Side-chain replacements in a minibinder against a Clp protease subunit

The target was the ATP-dependent Clp protease proteolytic subunit from Mesangiospermae.

Target sequence: MPVGVPKVPFRIPGDEDATWVDLYNRLHRERLLFLGDSIEDELANQVMGLMLFLNIEDKDLEQWLFINSPGGWIVPGVGIYDMMQLVIPDVNTVCMGVAASMASFVLVGGEITKRLAFLRARVMMHQPAGTFFQQEIPGYTLESRAISEFRDRIVKIYSVRTQQPHWVIAADLERDTFMDASEAKEYGIIDLIAESVLNTG

Starting binder sequence: DEEEVYVVVEIEEDDDGDVDVNVFLSTDPDASYDDIPPNTPRMTVRFFSDEPPTDESNKRPAIVAVVAFLYQLSQLNQ

All structures and changes in binding described here came from computation, not experiment.

1. The replacement p.Asn39Asp put a negative charge on a binder loop residue that had no stable contact with the target. Predicted binding stayed level, and the starting design remained the parent sequence. Asp39 only grazed target Thr200 and Gly201, probably too lightly to matter.

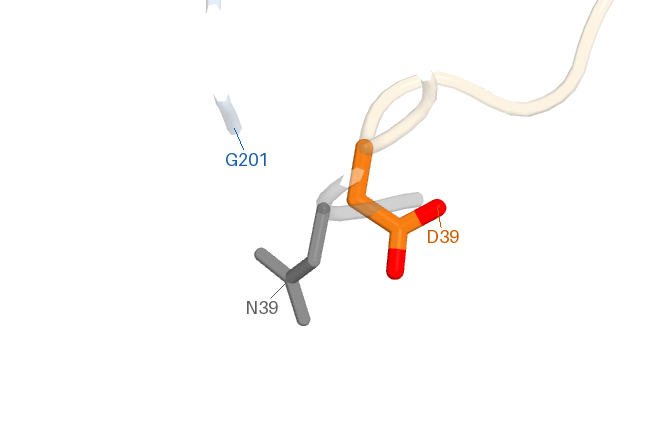
The p.Asn39Asp replacement beside target Gly201, with the old side chain gray, the new one orange and target residues blue. These views use one predicted model apiece and draw its polar contacts as dashes; a bond that most other predictions lack is treated as absent in the text.

2. In the binder's helix, p.Ile63Thr altered a residue that rested against target Trp64. The mutant was predicted to bind just as the parent sequence did, and was not kept. Threonine also lay against Trp64, suggesting that a smaller, more polar side chain could serve this contact.

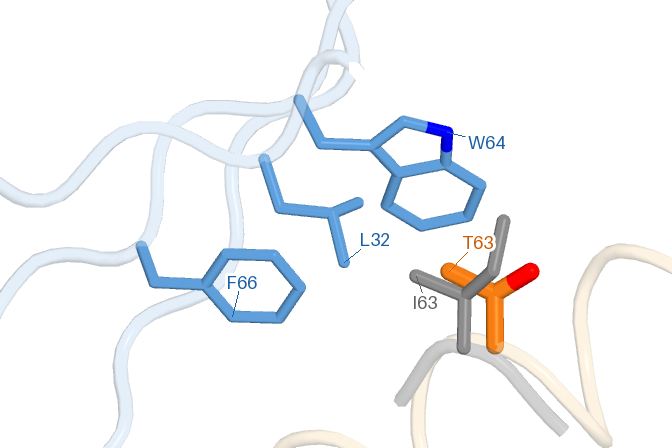
The p.Ile63Thr replacement with target Leu32, Trp64 and Phe66.

3. The replacement p.Val64Leu enlarged a helix residue nestled against target Trp64, Leu116 and Phe118. Computed binding trailed that of the parent sequence, so valine stayed. No reliable bound structure emerged, but the longer leucine may have crowded a hydrophobic site that valine already filled.

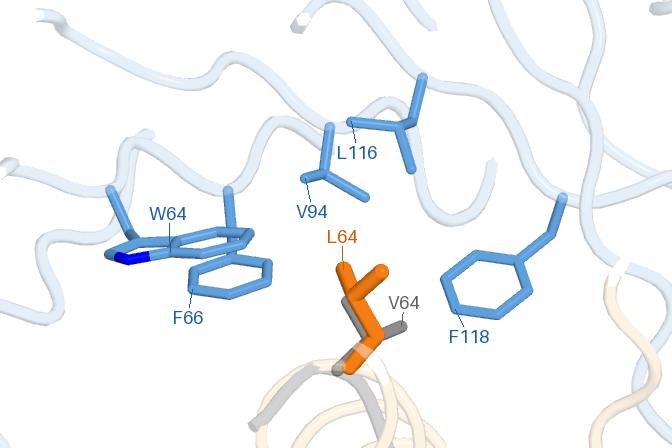
The p.Val64Leu replacement with target Trp64, Phe66, Val94, Leu116 and Phe118.

4. The replacement p.Gln72Ala shortened a helix residue that lacked a steady target partner. This variant was expected to bind more tightly than the parent sequence, and took its place. Ala72 brushed target Leu198, and alanine's small nonpolar surface and preference for helices may both have helped. Elsewhere, binder Glu2 took over from Glu4 in a salt bridge to target Arg11, and binder Leu25 met target Phe10, while binder Val5 lost its backbone hydrogen bond to target Ile12 and binder Tyr6 left target Pro9.

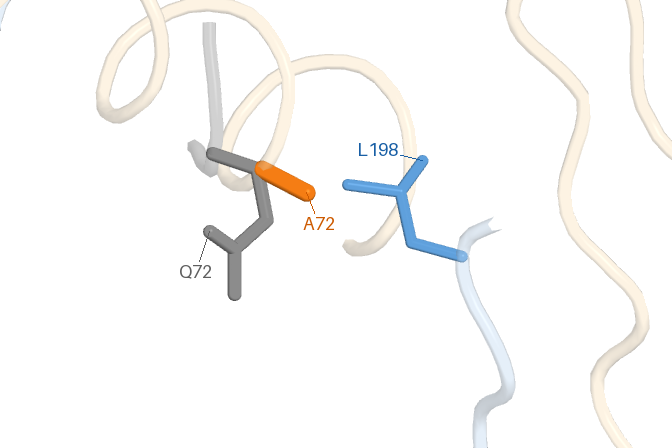
The p.Gln72Ala replacement with target Leu198.

5. The variant p.Met43Ser/p.Ala68Leu/p.Tyr71Phe changed the binder's third strand and helix together. Met43 had touched target Ser196 and Leu198, Ala68 had sat against target Phe118, and Tyr71 had leaned on target Met96 while hydrogen-bonding to target Asn68. In the prediction, this combination seemed strongly unfavorable to binding, and it was discarded. The complex could not be modelled with confidence. Lost packing at 43, crowding at 68 and the missing hydroxyl at 71 were all plausible causes, and none was tested alone.

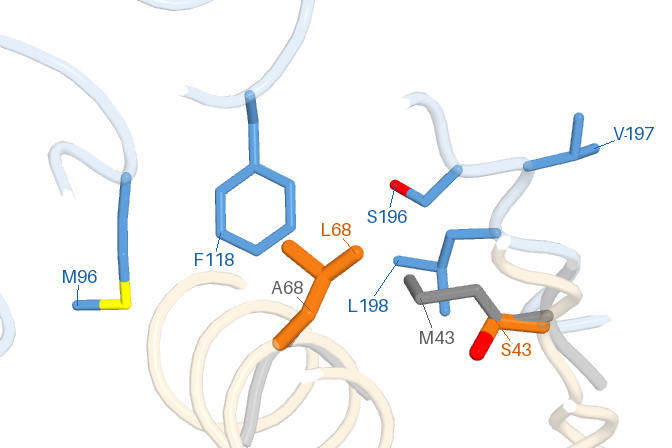
The p.Met43Ser/p.Ala68Leu replacements with target Met96, Phe118, Ser196, Val197 and Leu198.

6. The replacement p.Val67Gly removed a helix side chain that lay against target Phe34 and Phe66. Modelled binding strength was higher than for the parent sequence, and glycine was carried forward. Gly67 only skimmed target Leu32, Phe34 and Phe66, and the binder shifted. Binder Glu4, Tyr6 and Val8 gained contacts with target Arg11, Pro9 and Lys7, respectively, while binder Glu2, Leu25 and Met43 lost contacts. Glycine usually destabilizes a helix, so the benefit perhaps came from letting the whole binder settle differently.

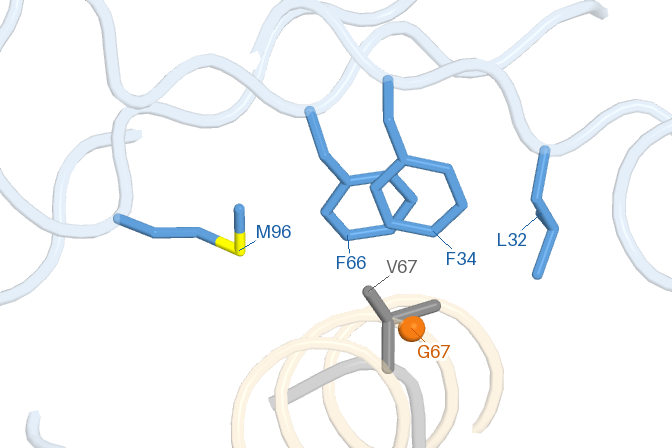
The p.Val67Gly replacement with target Leu32, Phe34, Phe66 and Met96.

7. The replacement p.Ser74Ala took the hydroxyl from a helix residue that touched target Trp20 and hydrogen-bonded to target Tyr24. Predicted binding held steady, and the parent sequence kept serine. Alanine made contact with both aromatic residues, which suggested that the hydrogen bond was dispensable or that nonpolar packing made up for it.

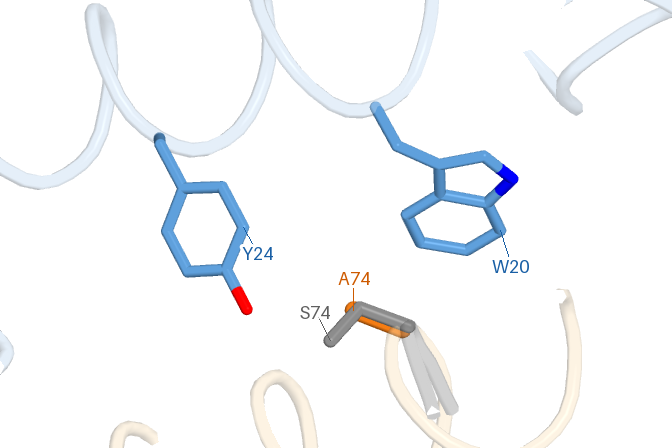
The p.Ser74Ala replacement with target Trp20 and Tyr24.

8. The replacement p.Val64Trp put a large ring system where valine now touched target Trp64, Val94 and Phe118. The mutant was predicted to bind less avidly than the parent sequence, and was dropped. The new side chain retained target Trp64 and Val94 and reached Leu116 and Leu192, but lost Phe118. Binder Glu4 and Ile11 also lost contacts. As with leucine, extra bulk seemed to suit this position poorly, even though the surroundings were hydrophobic.

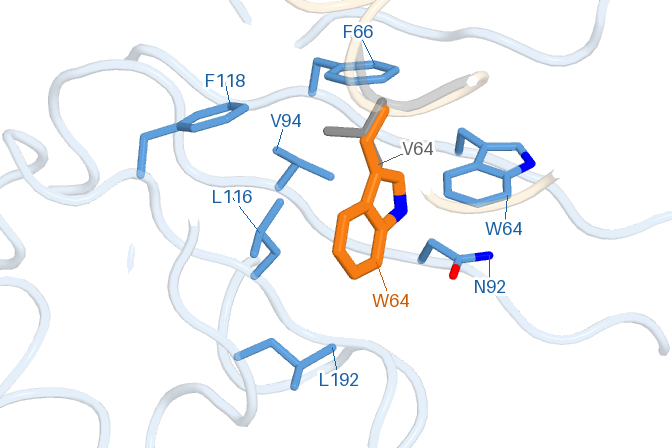
The p.Val64Trp replacement with target residues including Trp64, Val94, Leu116, Phe118 and Leu192.

9. The replacement p.Asp30Tyr exchanged an acid for an aromatic ring in a loop that lightly touched target Lys7. Computed binding resembled that of the parent sequence, which was retained. Tyrosine's contact with Lys7 was equally faint, so neither the charge nor the ring appeared to contribute much.

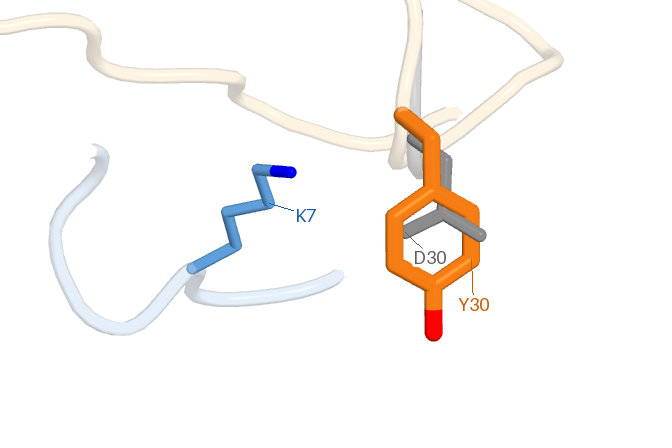
The p.Asp30Tyr replacement with target Lys7.

10. The replacement p.Val5Ile lengthened a loop residue that grazed target Phe10, Arg11 and Ile12. The variant was expected to bind about as tightly as the parent sequence, and was set aside. Isoleucine merely brushed target Phe10 and Ile12, so its extra carbon probably buried little surface.

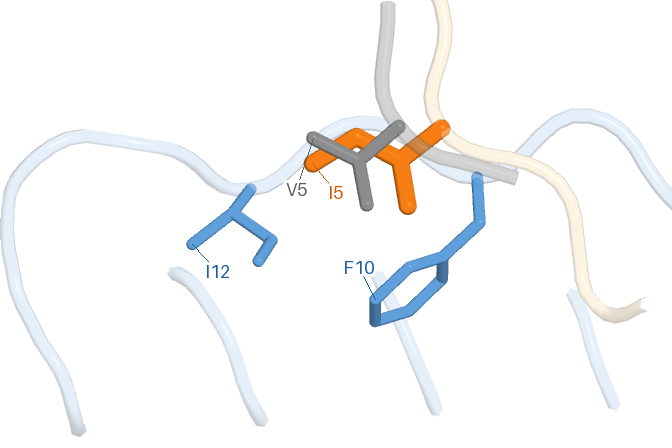
The p.Val5Ile replacement with target Phe10 and Ile12.

11. The variant p.Tyr6Leu/p.Ser74Tyr altered a first-strand residue resting on target Pro9 and the helix residue that contacted target Trp20 and Tyr24. The pair appeared highly unfavorable to predicted binding, and neither replacement was kept. No dependable bound arrangement was found. Tyrosine may have been too large for a site that accepted serine and alanine, although losing the ring at position 6 could also have been responsible.

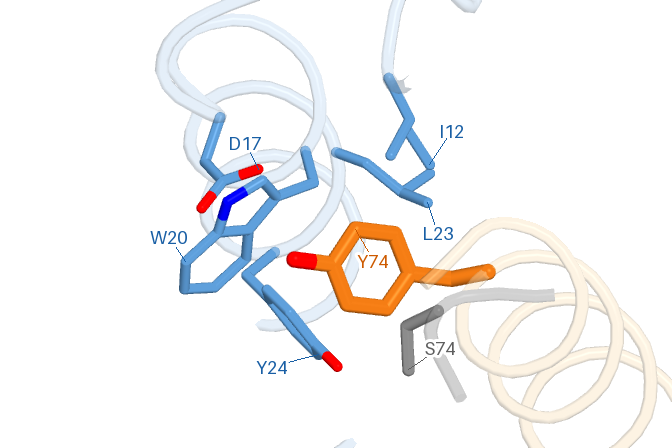
The p.Ser74Tyr replacement with target Ile12, Asp17, Trp20, Leu23 and Tyr24.

12. The replacement p.Arg60Leu removed a helix arginine that formed a salt bridge with target Glu62, hydrogen-bonded to target Asn92, and lay against target Trp64 and the similarly charged Lys114. Modelled binding strength was lower than for the parent sequence, so arginine stayed. Leucine scarcely reached target Trp64 and Asn92, and the binder moved, losing contacts made by its Val8, Ile11 and Asn77. This partly polar site likely favored arginine's reach and charged tip.

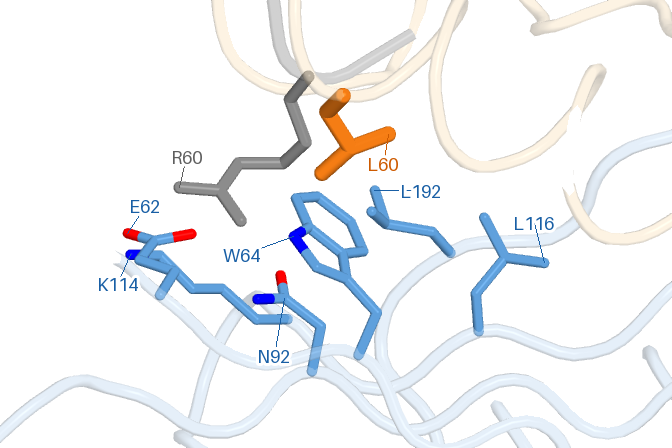
The p.Arg60Leu replacement with target residues including Glu62, Trp64, Asn92 and Lys114.

13. The replacement p.Ile11Val trimmed a first-strand residue that sat against target Pro6. Predicted binding was essentially unchanged, and the parent sequence stood. Valine preserved the contact, so isoleucine's extra carbon seemed unnecessary.

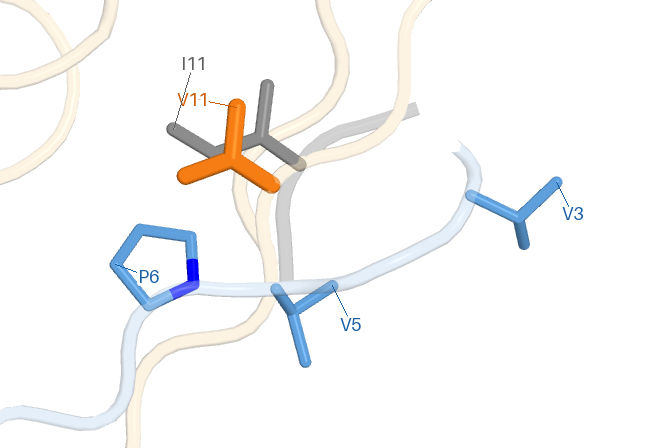
The p.Ile11Val replacement with target Val3, Val5 and Pro6.

14. The variant p.Asn39Asp/p.Arg42Thr changed a loop residue that now grazed target Thr200 and Gly201, and a third-strand residue that both packed against target Asn199 and shared a backbone hydrogen bond with it. The mutant was predicted to bind more avidly, and became the parent sequence. Asp39 kept the light contacts, while Thr42 kept the backbone bond without the packing. The contacts did not explain the gain. Threonine's preference for strands may have helped, since p.Asn39Asp alone had been neutral, but that test used an earlier parent sequence.

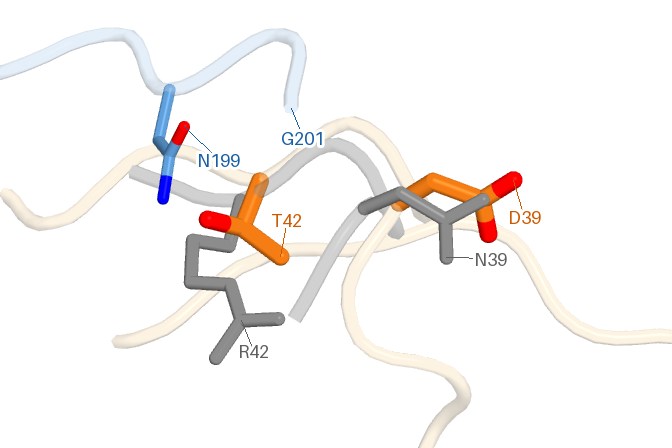
The p.Asn39Asp/p.Arg42Thr replacements with target Asn199 and Gly201.

15. The replacement p.Ser49Pro affected a loop residue with no lasting target contact. Computed binding fell short of that of the parent sequence, and serine was retained. Proline found no partner either. Binder Met43 regained target Ser196, but binder Glu51 lost its salt bridge to target Lys185, possibly because proline's restricted backbone reshaped the loop.

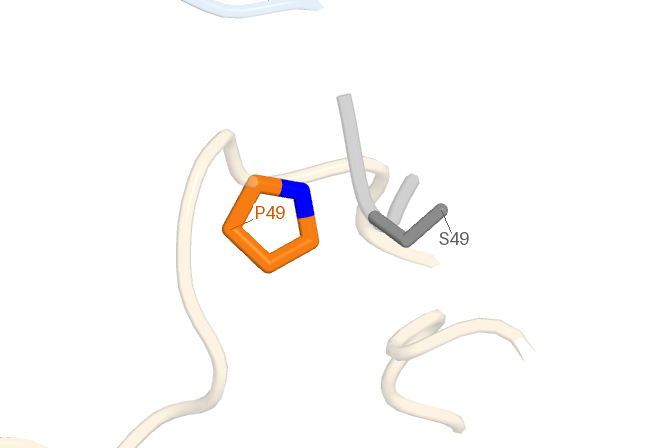
The p.Ser49Pro replacement, with the old binder overlaid on the new pose and no target residue near enough to draw.

16. The variant p.Tyr6Phe/p.Pro61Phe/p.Ile63Thr changed the strand residue on target Pro9, a helix proline without a steady partner, and the helix residue on target Trp64. It was expected to bind more tightly than the parent sequence, and all three replacements were kept. Phe6 lay against target Lys7 and Pro9, Phe61 reached target Leu192, and Thr63 stayed on target Trp64. Binder Phe48 gained a backbone hydrogen bond to target Ile193, binder Asp50 replaced Glu51 as the partner of target Lys185, and binder Arg60 lost its bond to target Asn92. The new hydrophobic contact at 61 was a plausible contributor, but no variant isolated it, and only p.Ile63Thr had been tried alone.

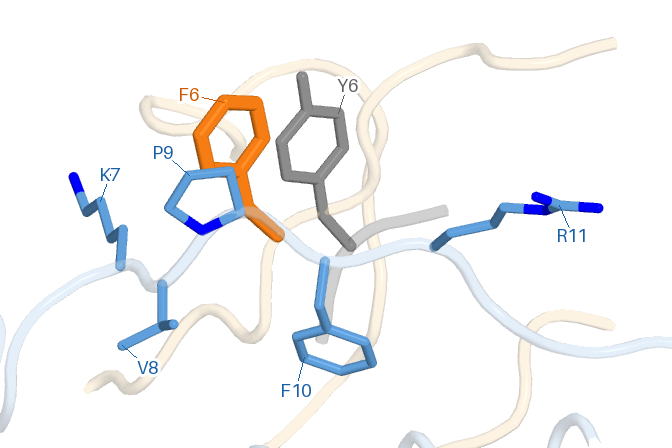
The p.Tyr6Phe replacement with target Lys7, Val8, Pro9, Phe10 and Arg11.

The best design overall was this last variant, which carried p.Tyr6Phe/p.Asn39Asp/p.Arg42Thr/p.Pro61Phe/p.Ile63Thr/p.Val67Gly/p.Gln72Ala. Its predicted binding was far better than that of the starting design, and its interface was modelled with confidence.

Final binder sequence: DEEEVFVVVEIEEDDDGDVDVNVFLSTDPDASYDDIPPDTPTMTVRFFSDEPPTDESNKRFATVAVGAFLYALSQLNQ

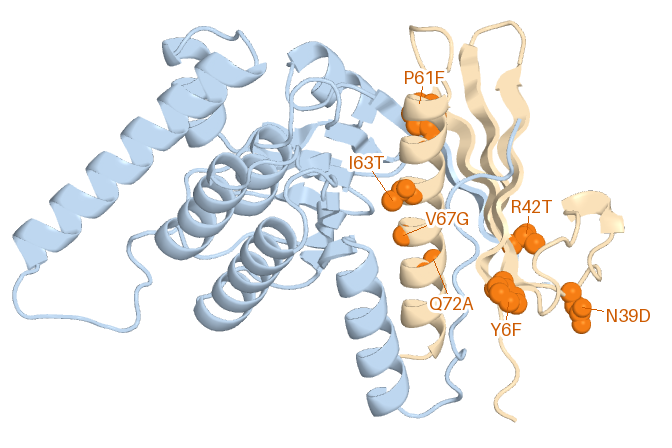
The whole final complex, with the target pale blue, the binder pale orange and side chains that differ from the start as orange spheres.

The predictions favored a binder whose third strand paired with the target's C-terminal strand. Binder positions 42, 44, 46 and 48 made backbone hydrogen bonds to target Asn199, Val197, Glu195 and Ile193, supported by nonpolar side chains at binder 43, 45, 47 and 48. An acid in the following loop met target Lys185, and proline at binder 49 was disfavored. On the binder's first strand, aromatic Phe6 and aliphatic Val7 covered target Lys7, Pro9 and Phe10.

Along the binder's helix, the predictions favored small residues facing the target's hydrophobic surface: valine rather than leucine or tryptophan at 64, glycine at 67, alanine at 72, and serine or alanine at 74. Position 63 accepted isoleucine or threonine, and 61 had room for phenylalanine. Arginine was preferred to leucine at 60, although its bonds to target Glu62 and Asn92 were absent from the final model. The largest predicted losses came from combinations that added bulk at 68 or 74 while also altering Met43 and Tyr71, or the ring at 6, so the cautious choice was to keep 68 and 74 small and preserve those larger side chains.